# Editing a nanobody against a Carnobacterium KTSC domain-containing protein

The target is a KTSC domain-containing protein from an unclassified Carnobacterium.

Target sequence: MASKINEIKGYFDLDEEQMETLSLVYAHHMDILHNPPEYTMDNITEIKVNSKQNFVSITFTNGKIFHYTADGSWY

Starting nanobody, numbered sequentially: QVQLVESGGGLVQAGGSLRLSCAASGYTSSILKMGWFRQAPGKEREGVAAMDTKYDFILYADSVKGRFTISRDKGKNTVYLQMDSLKPEDTATYYCAARVRVSRDSREIHWGQGTQVTVSS

Predicted complex (target, then binder):
């Protein structure tokens, strides 16, 4: 792809395992934090996969990045 | 095996609204995600909005947040894009897209033929 990747394309390209990791772990993470407004879906600017380290990353408008792993953790 | 048909495009004044529809047919149980992409003349196709069929994840491009809403029917065969507060820069051909499981190890993206949206100032 020659164009700038946006969060829609990054999300659309996730496979089923990556989609499950992102969706379930993000939901649990936000629940633990009591749904802070700065990390809502509307504040997502990038979604990427790191195949070598097996995580899915979300970047937010405030610059924060979280890495989500299939075992249910984030960092 | 999955066919996507877009409708609802047209000419509208800036500040106006349009509602796009994308009807899916064929092996629709194989659809994992649906979304909308757009392409303006001389530009590359870009993602606008997407949602999945299982996890309630919904995403919008930054340029349309607060103005566009993606939704779907309960039956999961039709997805909509409600476009409000339209601007001339929203002028583009809008394509419905579906990420589809073809086999155990194969996925494809299926595209509709596109519907034109033109926003005049």
């Amino acid at each position: 792809m020659a164009s700038k990747i946006n969060e829609i394309k990054g999300y659309f390209d996730l496979d089923e395992e990556q989609m499950e990791t992102l969706s379930l772990v993000y939901a649990h993470h936000m629940d633990i934090l009591h749904n802070p407004p700065e990390y809502t879906m509307d504040n997502i600017t990038e979604i990427k996969v790191n195949s070598k380290q097996n995580f899915v990353s979300i970047t937010f408008t405030n610059g924060k990045i979280f890495h989500y792993t299939a075992d249910g953790s984030w960092y | 095996q999955v066919q996507l048909v877009e409708s609802g495009g047209g000419l509208v004044q800036a500040g106006g609204s349009l509602r796009l529809s994308c009807a899916a047919s064929g092996y629709t149980s194989s659809i994992l995600k649906m979304g909308w992409f757009r392409q303006a003349p001389g530009k590359e196709r870009e993602g606008v909005a997407a949602m999945d069929t299982k996890y309630d994840f919904i995403l919008y491009a930054d340029s349309v947040k607060g103005r566009f809403t993606i939704s779907r029917d309960k039956g999961k065969n039709t997805v909509y894009l409600q476009m409000d507060s339209l601007k001339p820069e929203d002028t583009a051909t809008y394509y419905c897209a579906a990420r589809v499981r073809v086999s155990r190890d194969s996925r494809e993206i299926h595209w509709g033929q596109g519907t034109q949206v033109t926003v005049s100032s």

Every structure and binding outcome here is computed, not measured.

## A50L/M51W

Is predicted binding enhanced by A50L/M51W? No, it is diminished. In CDR2, Ala50 originally rests against the target's Tyr11 and Phe12, while Met51 grazes Tyr11. The larger side chains may crowd this spot, but the variant has no reliable pose to show it.

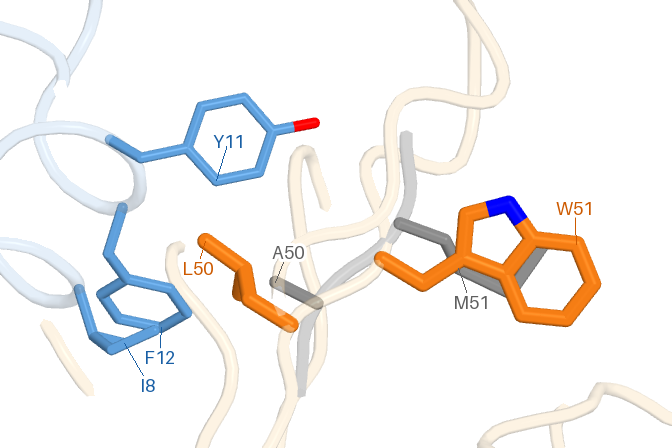
A50L/M51W near target Ile8, Tyr11 and Phe12, with old side chains gray, new ones orange and target residues blue. Here and below, any dashes link polar atoms that lie close in one sampled model; the text goes by what most predictions agree on, which may be fewer bonds.

## D52V/L59V

Does the D52V/L59V variant hold the target more tightly? Seemingly not; its predicted grip loosens greatly. In CDR2, Asp52 hydrogen-bonds to target Tyr11, and Leu59 touches Tyr11, Ile44 and Ile47. Valine lacks aspartate's polar group and leucine's reach, so either edit could contribute. No dependable pose emerges.

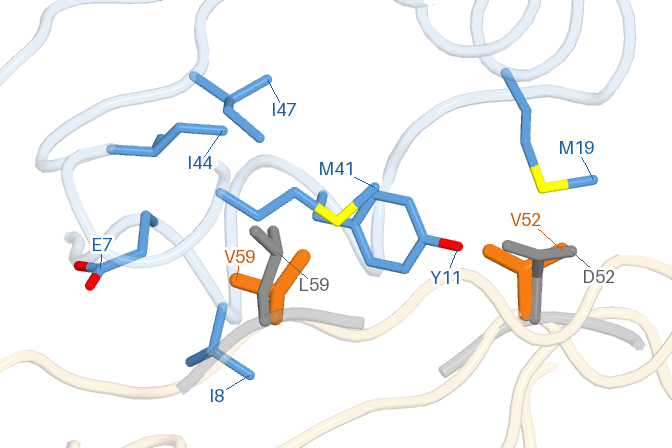
D52V/L59V laid onto the earlier pose, near target Tyr11, Ile44 and Ile47.

## D52E

Does binding survive D52E intact? No, it is predicted to weaken. Glutamate keeps the charge but adds a carbon, which may spoil the hydrogen-bond geometry at target Tyr11. The pose is too uncertain to confirm this.

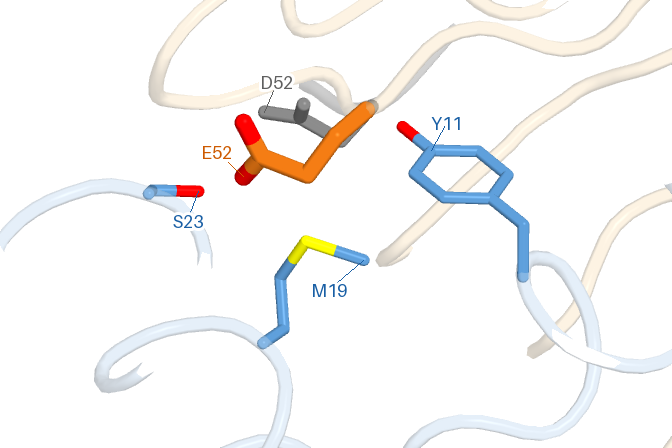
D52E near target Tyr11, Met19 and Ser23.

## L32Y/G35Q

Would L32Y/G35Q help or hurt the interaction? The prediction is that it hurts badly. In CDR1, Leu32 lies against target Glu16, and Gly35 just reaches Phe12. Both edits add bulk that may not fit, though the variant cannot be placed with confidence.

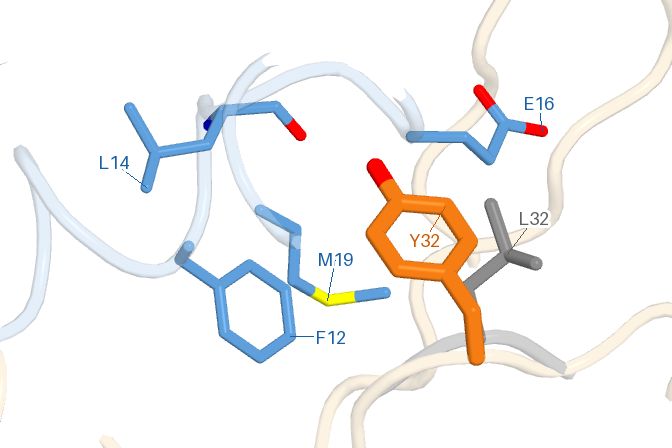
L32Y laid onto the earlier pose, near target Phe12, Glu16 and Met19.

## R99N

What happens when the binder carries R99N? Predicted binding improves, making this the running best. In CDR3, Arg99 contacts target Phe12 and Asp13, hydrogen-bonding to both backbones and forming a salt bridge with Asp13. Asparagine keeps only the packing and hydrogen bond at Phe12. Binder Arg107 also trades its salt bridge with target Glu16 for contact with Asp15. These changes do not readily explain the gain, though a compact polar residue may sit more easily here.

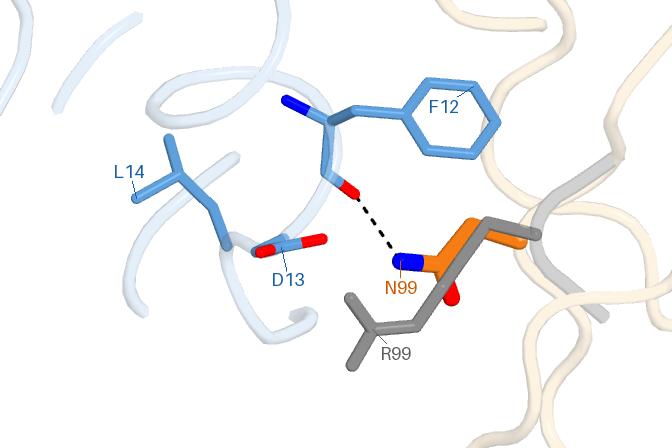
R99N near target Phe12, Asp13 and Leu14.

## S103T

Is predicted binding enhanced by S103T? No, it is essentially unaltered. Neither serine nor threonine at this CDR3 position makes lasting contact with the target, so the binder keeps Ser103.

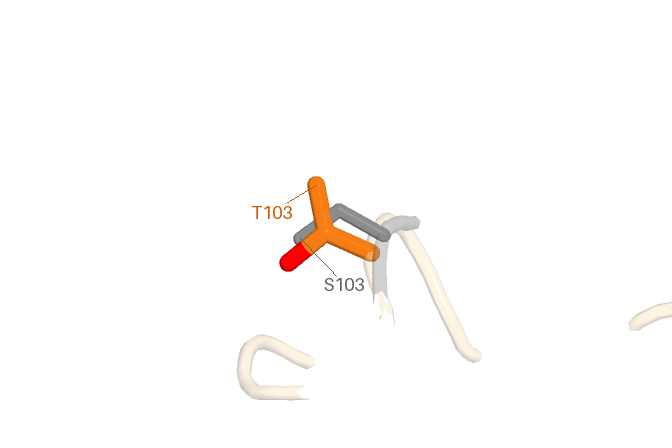
S103T, with no target residue close enough to draw.

## G35D/Y55I

Does the G35D/Y55I variant hold on more tightly? Seemingly not; its modelled grip is far looser. CDR2's Tyr55 covers target Met19, Glu20, Ser23 and Leu24, a helical surface that isoleucine may be too small to span. Asp35 could also put a charge near the target's hydrophobic Phe12. With no trustworthy pose, both explanations are tentative.

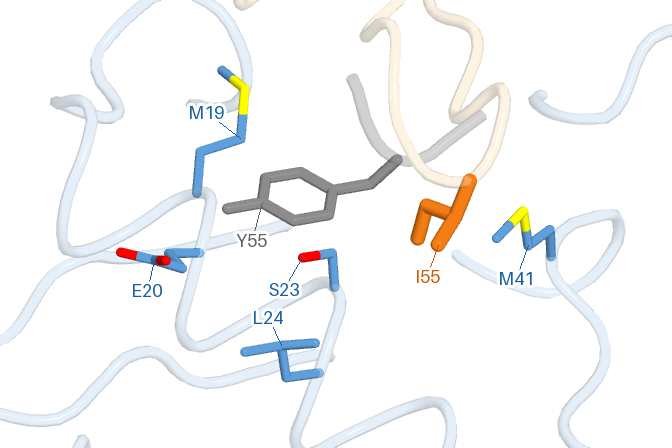
Y55I near target Met19, Glu20, Ser23 and Leu24.

## F57Y

Does binding survive F57Y intact? No, the model has it weakening. CDR2's Phe57 nestles among target Tyr11, Leu22, Ser23, Tyr26, Met41 and Ile44. Tyrosine gains a backbone hydrogen bond to Tyr11 and contact with Met19, but loses Leu22, Tyr26 and Ile44. Binder Tyr55 also leaves target Leu24. This largely hydrophobic pocket appears to accommodate the added hydroxyl poorly.

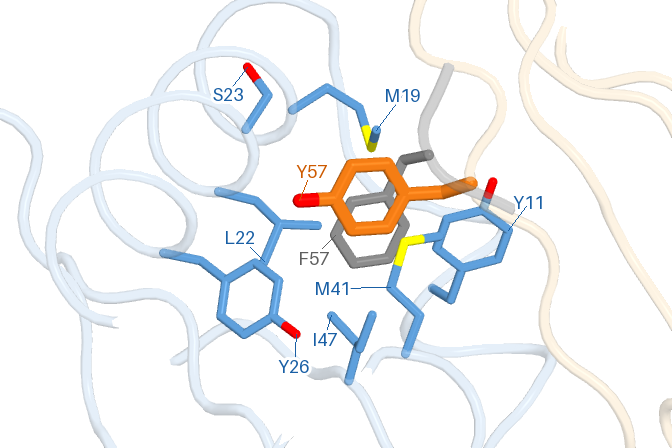
F57Y near target Tyr11, Leu22, Tyr26 and Met41.

## V102I/D105S

Would V102I/D105S help or hurt? It is predicted to help greatly, and it joins R99N in the running best. Neither original CDR3 residue steadily touches the target, nor does Ile102, while Ser105 only brushes Asp15 and Glu17.

The gains lie elsewhere. Binder Arg104 makes a backbone-to-backbone hydrogen bond with target Glu16, Asn99 bonds to the backbone of Leu14, and Leu32 reaches Met19, although Lys65 loses its bond to Ile44. Removing a negative charge may let the loop settle against this acidic stretch, but neither edit is tested alone.

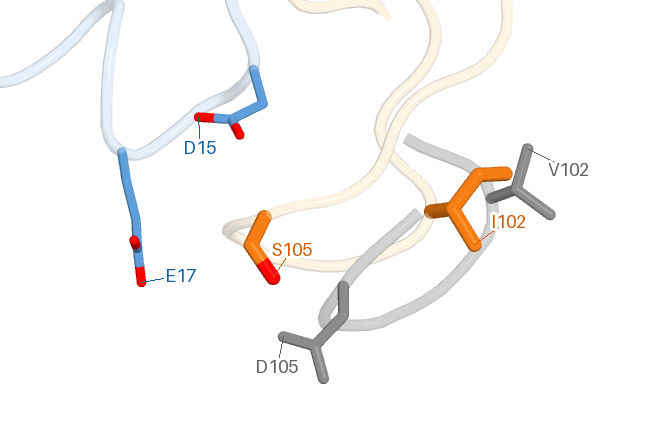
V102I/D105S near target Asp15 and Glu17, with the old binder laid onto the new pose.

## K33Y

What happens when the binder carries K33Y? Predicted binding deteriorates sharply. CDR1's Lys33 lies against target Tyr11, Phe12 and Met19 and hydrogen-bonds to the Leu14 backbone. Tyrosine keeps these contacts, adding packing on Leu14 and a bond to the Asp15 backbone. However, binder Asp52 loses a hydrogen bond to Tyr11, Asn99 loses its bond to Leu14, and Leu32 leaves Met19. The ring seems to gain contacts at its neighbors' expense.

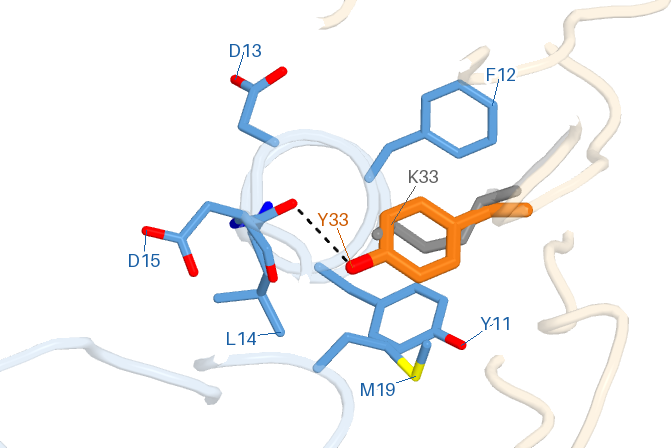
K33Y near target Tyr11, Phe12, Leu14, Asp15 and Met19.

## R107K

Is predicted binding enhanced by R107K? No, it is about the same. Both CDR3 residues hydrogen-bond to the backbone of target Asp13, while packing moves from Asp15 to Asp13. Either positive side chain seems to suit this acidic loop, and Arg107 stays.

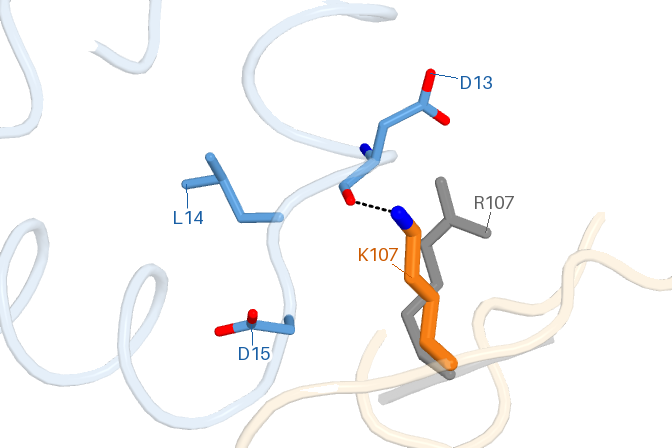
R107K near target Asp13, Leu14 and Asp15.

## F57Y/L59V

Does the F57Y/L59V variant hold on more tightly? Seemingly not; its computed grip loosens. Binder Tyr57 forms hydrogen bonds with target Tyr11 and Ser23 but gives up Leu22, Tyr26, Met41 and Ile44. Val59 keeps leucine's contact with Tyr11 and exchanges Glu7 for Ile8. Since F57Y alone is also unfavorable, poorer pocket packing could account for the decline.

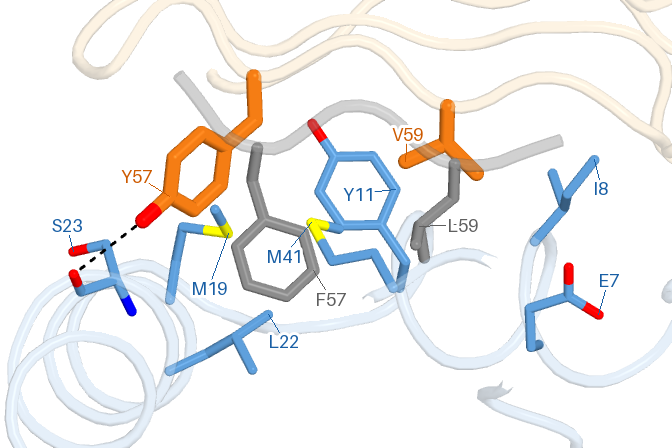
F57Y/L59V near target Ile8, Tyr11, Leu22 and Ser23.

## Y55S/F57L

Does binding survive Y55S/F57L intact? No, it is expected to weaken. Binder Ser55 has no steady contact with the target helix that tyrosine covers, and Leu57 retains only Tyr11 from phenylalanine's pocket. Both smaller side chains probably leave useful surface uncovered, though their effects cannot be separated.

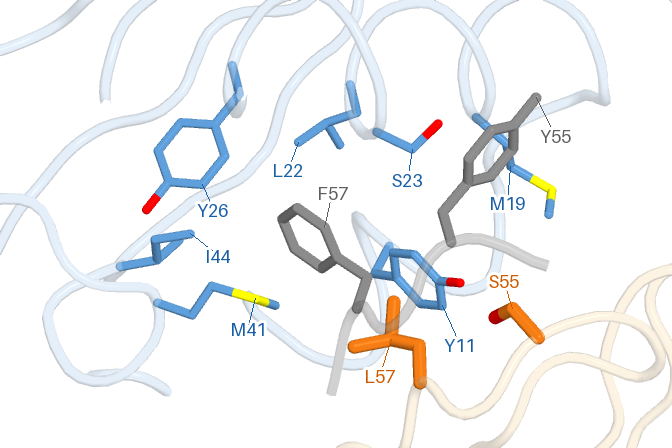
Y55S/F57L near target Tyr11, Met19, Ser23 and Tyr26.

## M51F/L59I

Would M51F/L59I help or hurt? In the model it hurts considerably. Binder Phe51, like methionine, only grazes target Tyr11, while Ile59 adds Ile8, Ile44 and Ile47 to leucine's contacts. Yet binder Asn99 and Arg104 lose their hydrogen bonds to target Leu14 and Glu16, and Leu32 leaves Met19. Extra packing on one side may be pulling the other side out of place.

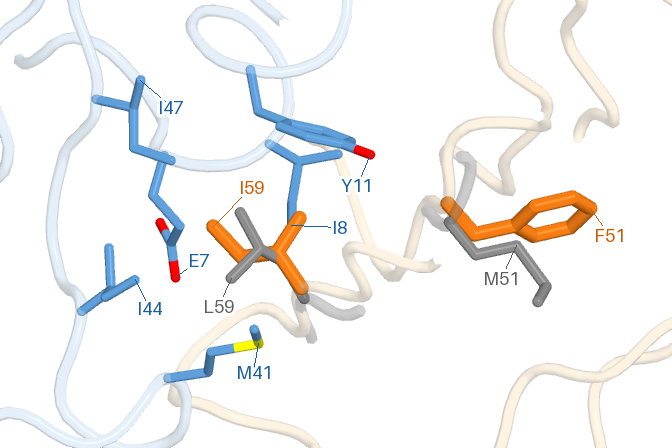
M51F/L59I near target Ile8, Tyr11, Ile44 and Ile47.

## S103G

What happens when the binder carries S103G? Predicted binding stays level. Glycine lightly touches target Glu16, where serine has no stable contact. As with threonine, the side chain seems to matter little, and Ser103 remains.

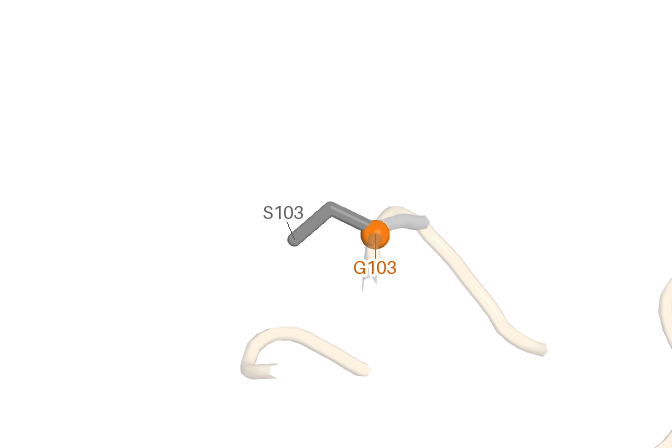
S103G, with no target residue near enough to draw.

## D52S/F57Y

Is predicted binding enhanced by D52S/F57Y? No, it is greatly diminished. Binder Ser52 loses aspartate's hydrogen bonds to target Tyr11, and Tyr57 again misses Leu22, Tyr26 and Ile44. New salt bridges from binder Lys54 and Lys65 to target Glu20 and Asp42 do not compensate. The drop exceeds that of F57Y in an earlier background, suggesting that losing Asp52 adds to the cost.

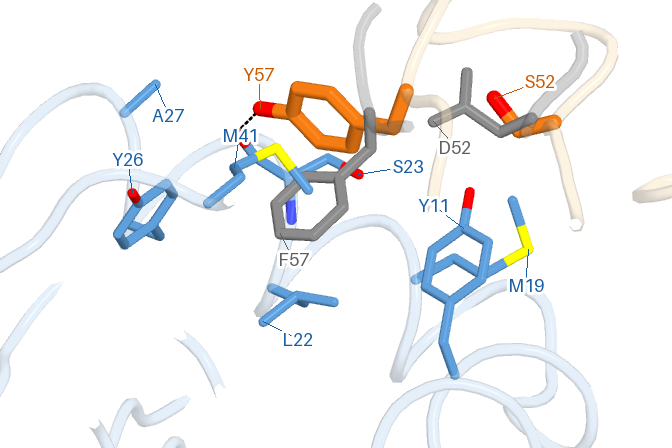
D52S/F57Y near target Tyr11, Ser23, Tyr26 and Met41.

## K33P/S105G

Does the K33P/S105G variant hold on more tightly? Seemingly not; its predicted grip slackens markedly. Binder Pro33 still touches target Tyr11 and Met19 but loses Phe12 and the Leu14 hydrogen bond, which proline has no donor to make. Gly105 drops serine's faint contacts, and binder Asn99 also lets go of Leu14. Disruption around Leu14 is a plausible cause, although both edits may alter loop shape.

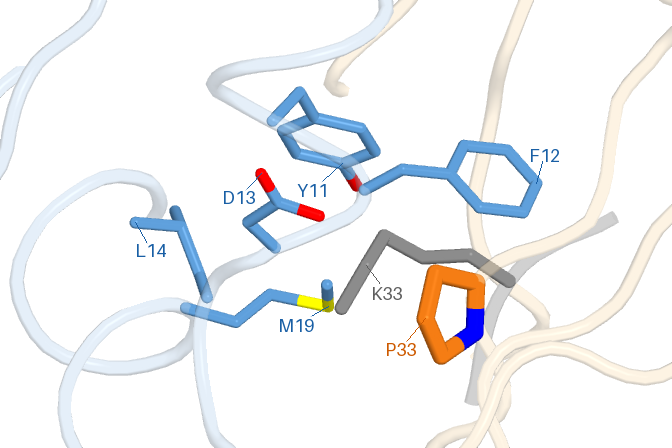
K33P near target Tyr11, Phe12, Leu14 and Met19.

## K33L/Y55V

Does binding survive K33L/Y55V intact? No, it is predicted to weaken severely. Binder Leu33 preserves lysine's packing but cannot replace its hydrogen bond to target Leu14, and Asp52 loses a bond to Tyr11. Val55 merely skims Ser23 on the helix that tyrosine covers. Either edit could be responsible.

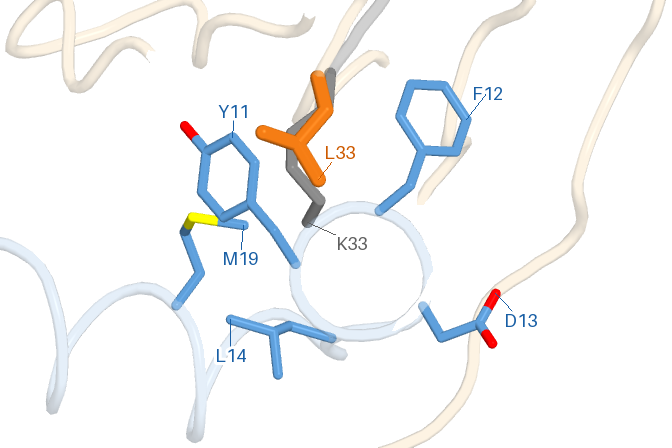
K33L near target Tyr11, Phe12, Leu14 and Met19.

## The resulting design

The best design overall carries R99N/V102I/D105S. Its predicted binding is far better than that of the starting nanobody, with moderate confidence in the modelled interface.

Final sequence: QVQLVESGGGLVQAGGSLRLSCAASGYTSSILKMGWFRQAPGKEREGVAAMDTKYDFILYADSVKGRFTISRDKGKNTVYLQMDSLKPEDTATYYCAANVRISRSSREIHWGQGTQVTVSS

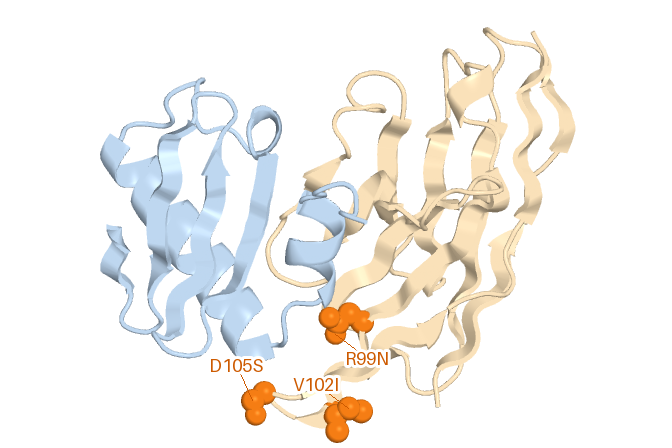
The final complex, with the target pale blue, the binder pale orange and side chains that differ from the start as orange spheres.

## What does this target want from a binder?

The predictions favor a close fit around target Tyr11 and Phe12. Binder Phe37, Ala50, Ala97 and Ile109 supply hydrophobic contact there, and a short, acidic Asp52 hydrogen-bonds to Tyr11. Position 33 appears to need lysine's slender chain and polar tip, which reaches the Leu14 backbone. Aromatic residues suit the adjoining surface, with Tyr55 across the target's Met19 to Leu24 stretch and Phe57 in the pocket lined by Leu22, Tyr26, Met41 and Ile44.

Along the acidic stretch from target Asp13 to Glu20, the models favor a compact, polar Asn99 and the Ile102/Ser105 pair, with positive residues nearby. Binder Arg101 forms a salt bridge with target Glu16, and Arg104 pairs with Glu17 and Glu20. Position 107 accepts arginine or lysine, and position 103 tolerates serine, threonine or glycine.

The predictions argue against replacing binder Lys33 or Asp52 and against adding a hydroxyl at 57. On the evidence of paired edits only, they also disfavor shrinking Tyr55, replacing Leu59, or enlarging positions 32, 35, 50 and 51. New contacts are worth little in these models when they displace the hydrogen bonds to target Tyr11, Leu14 and Glu16.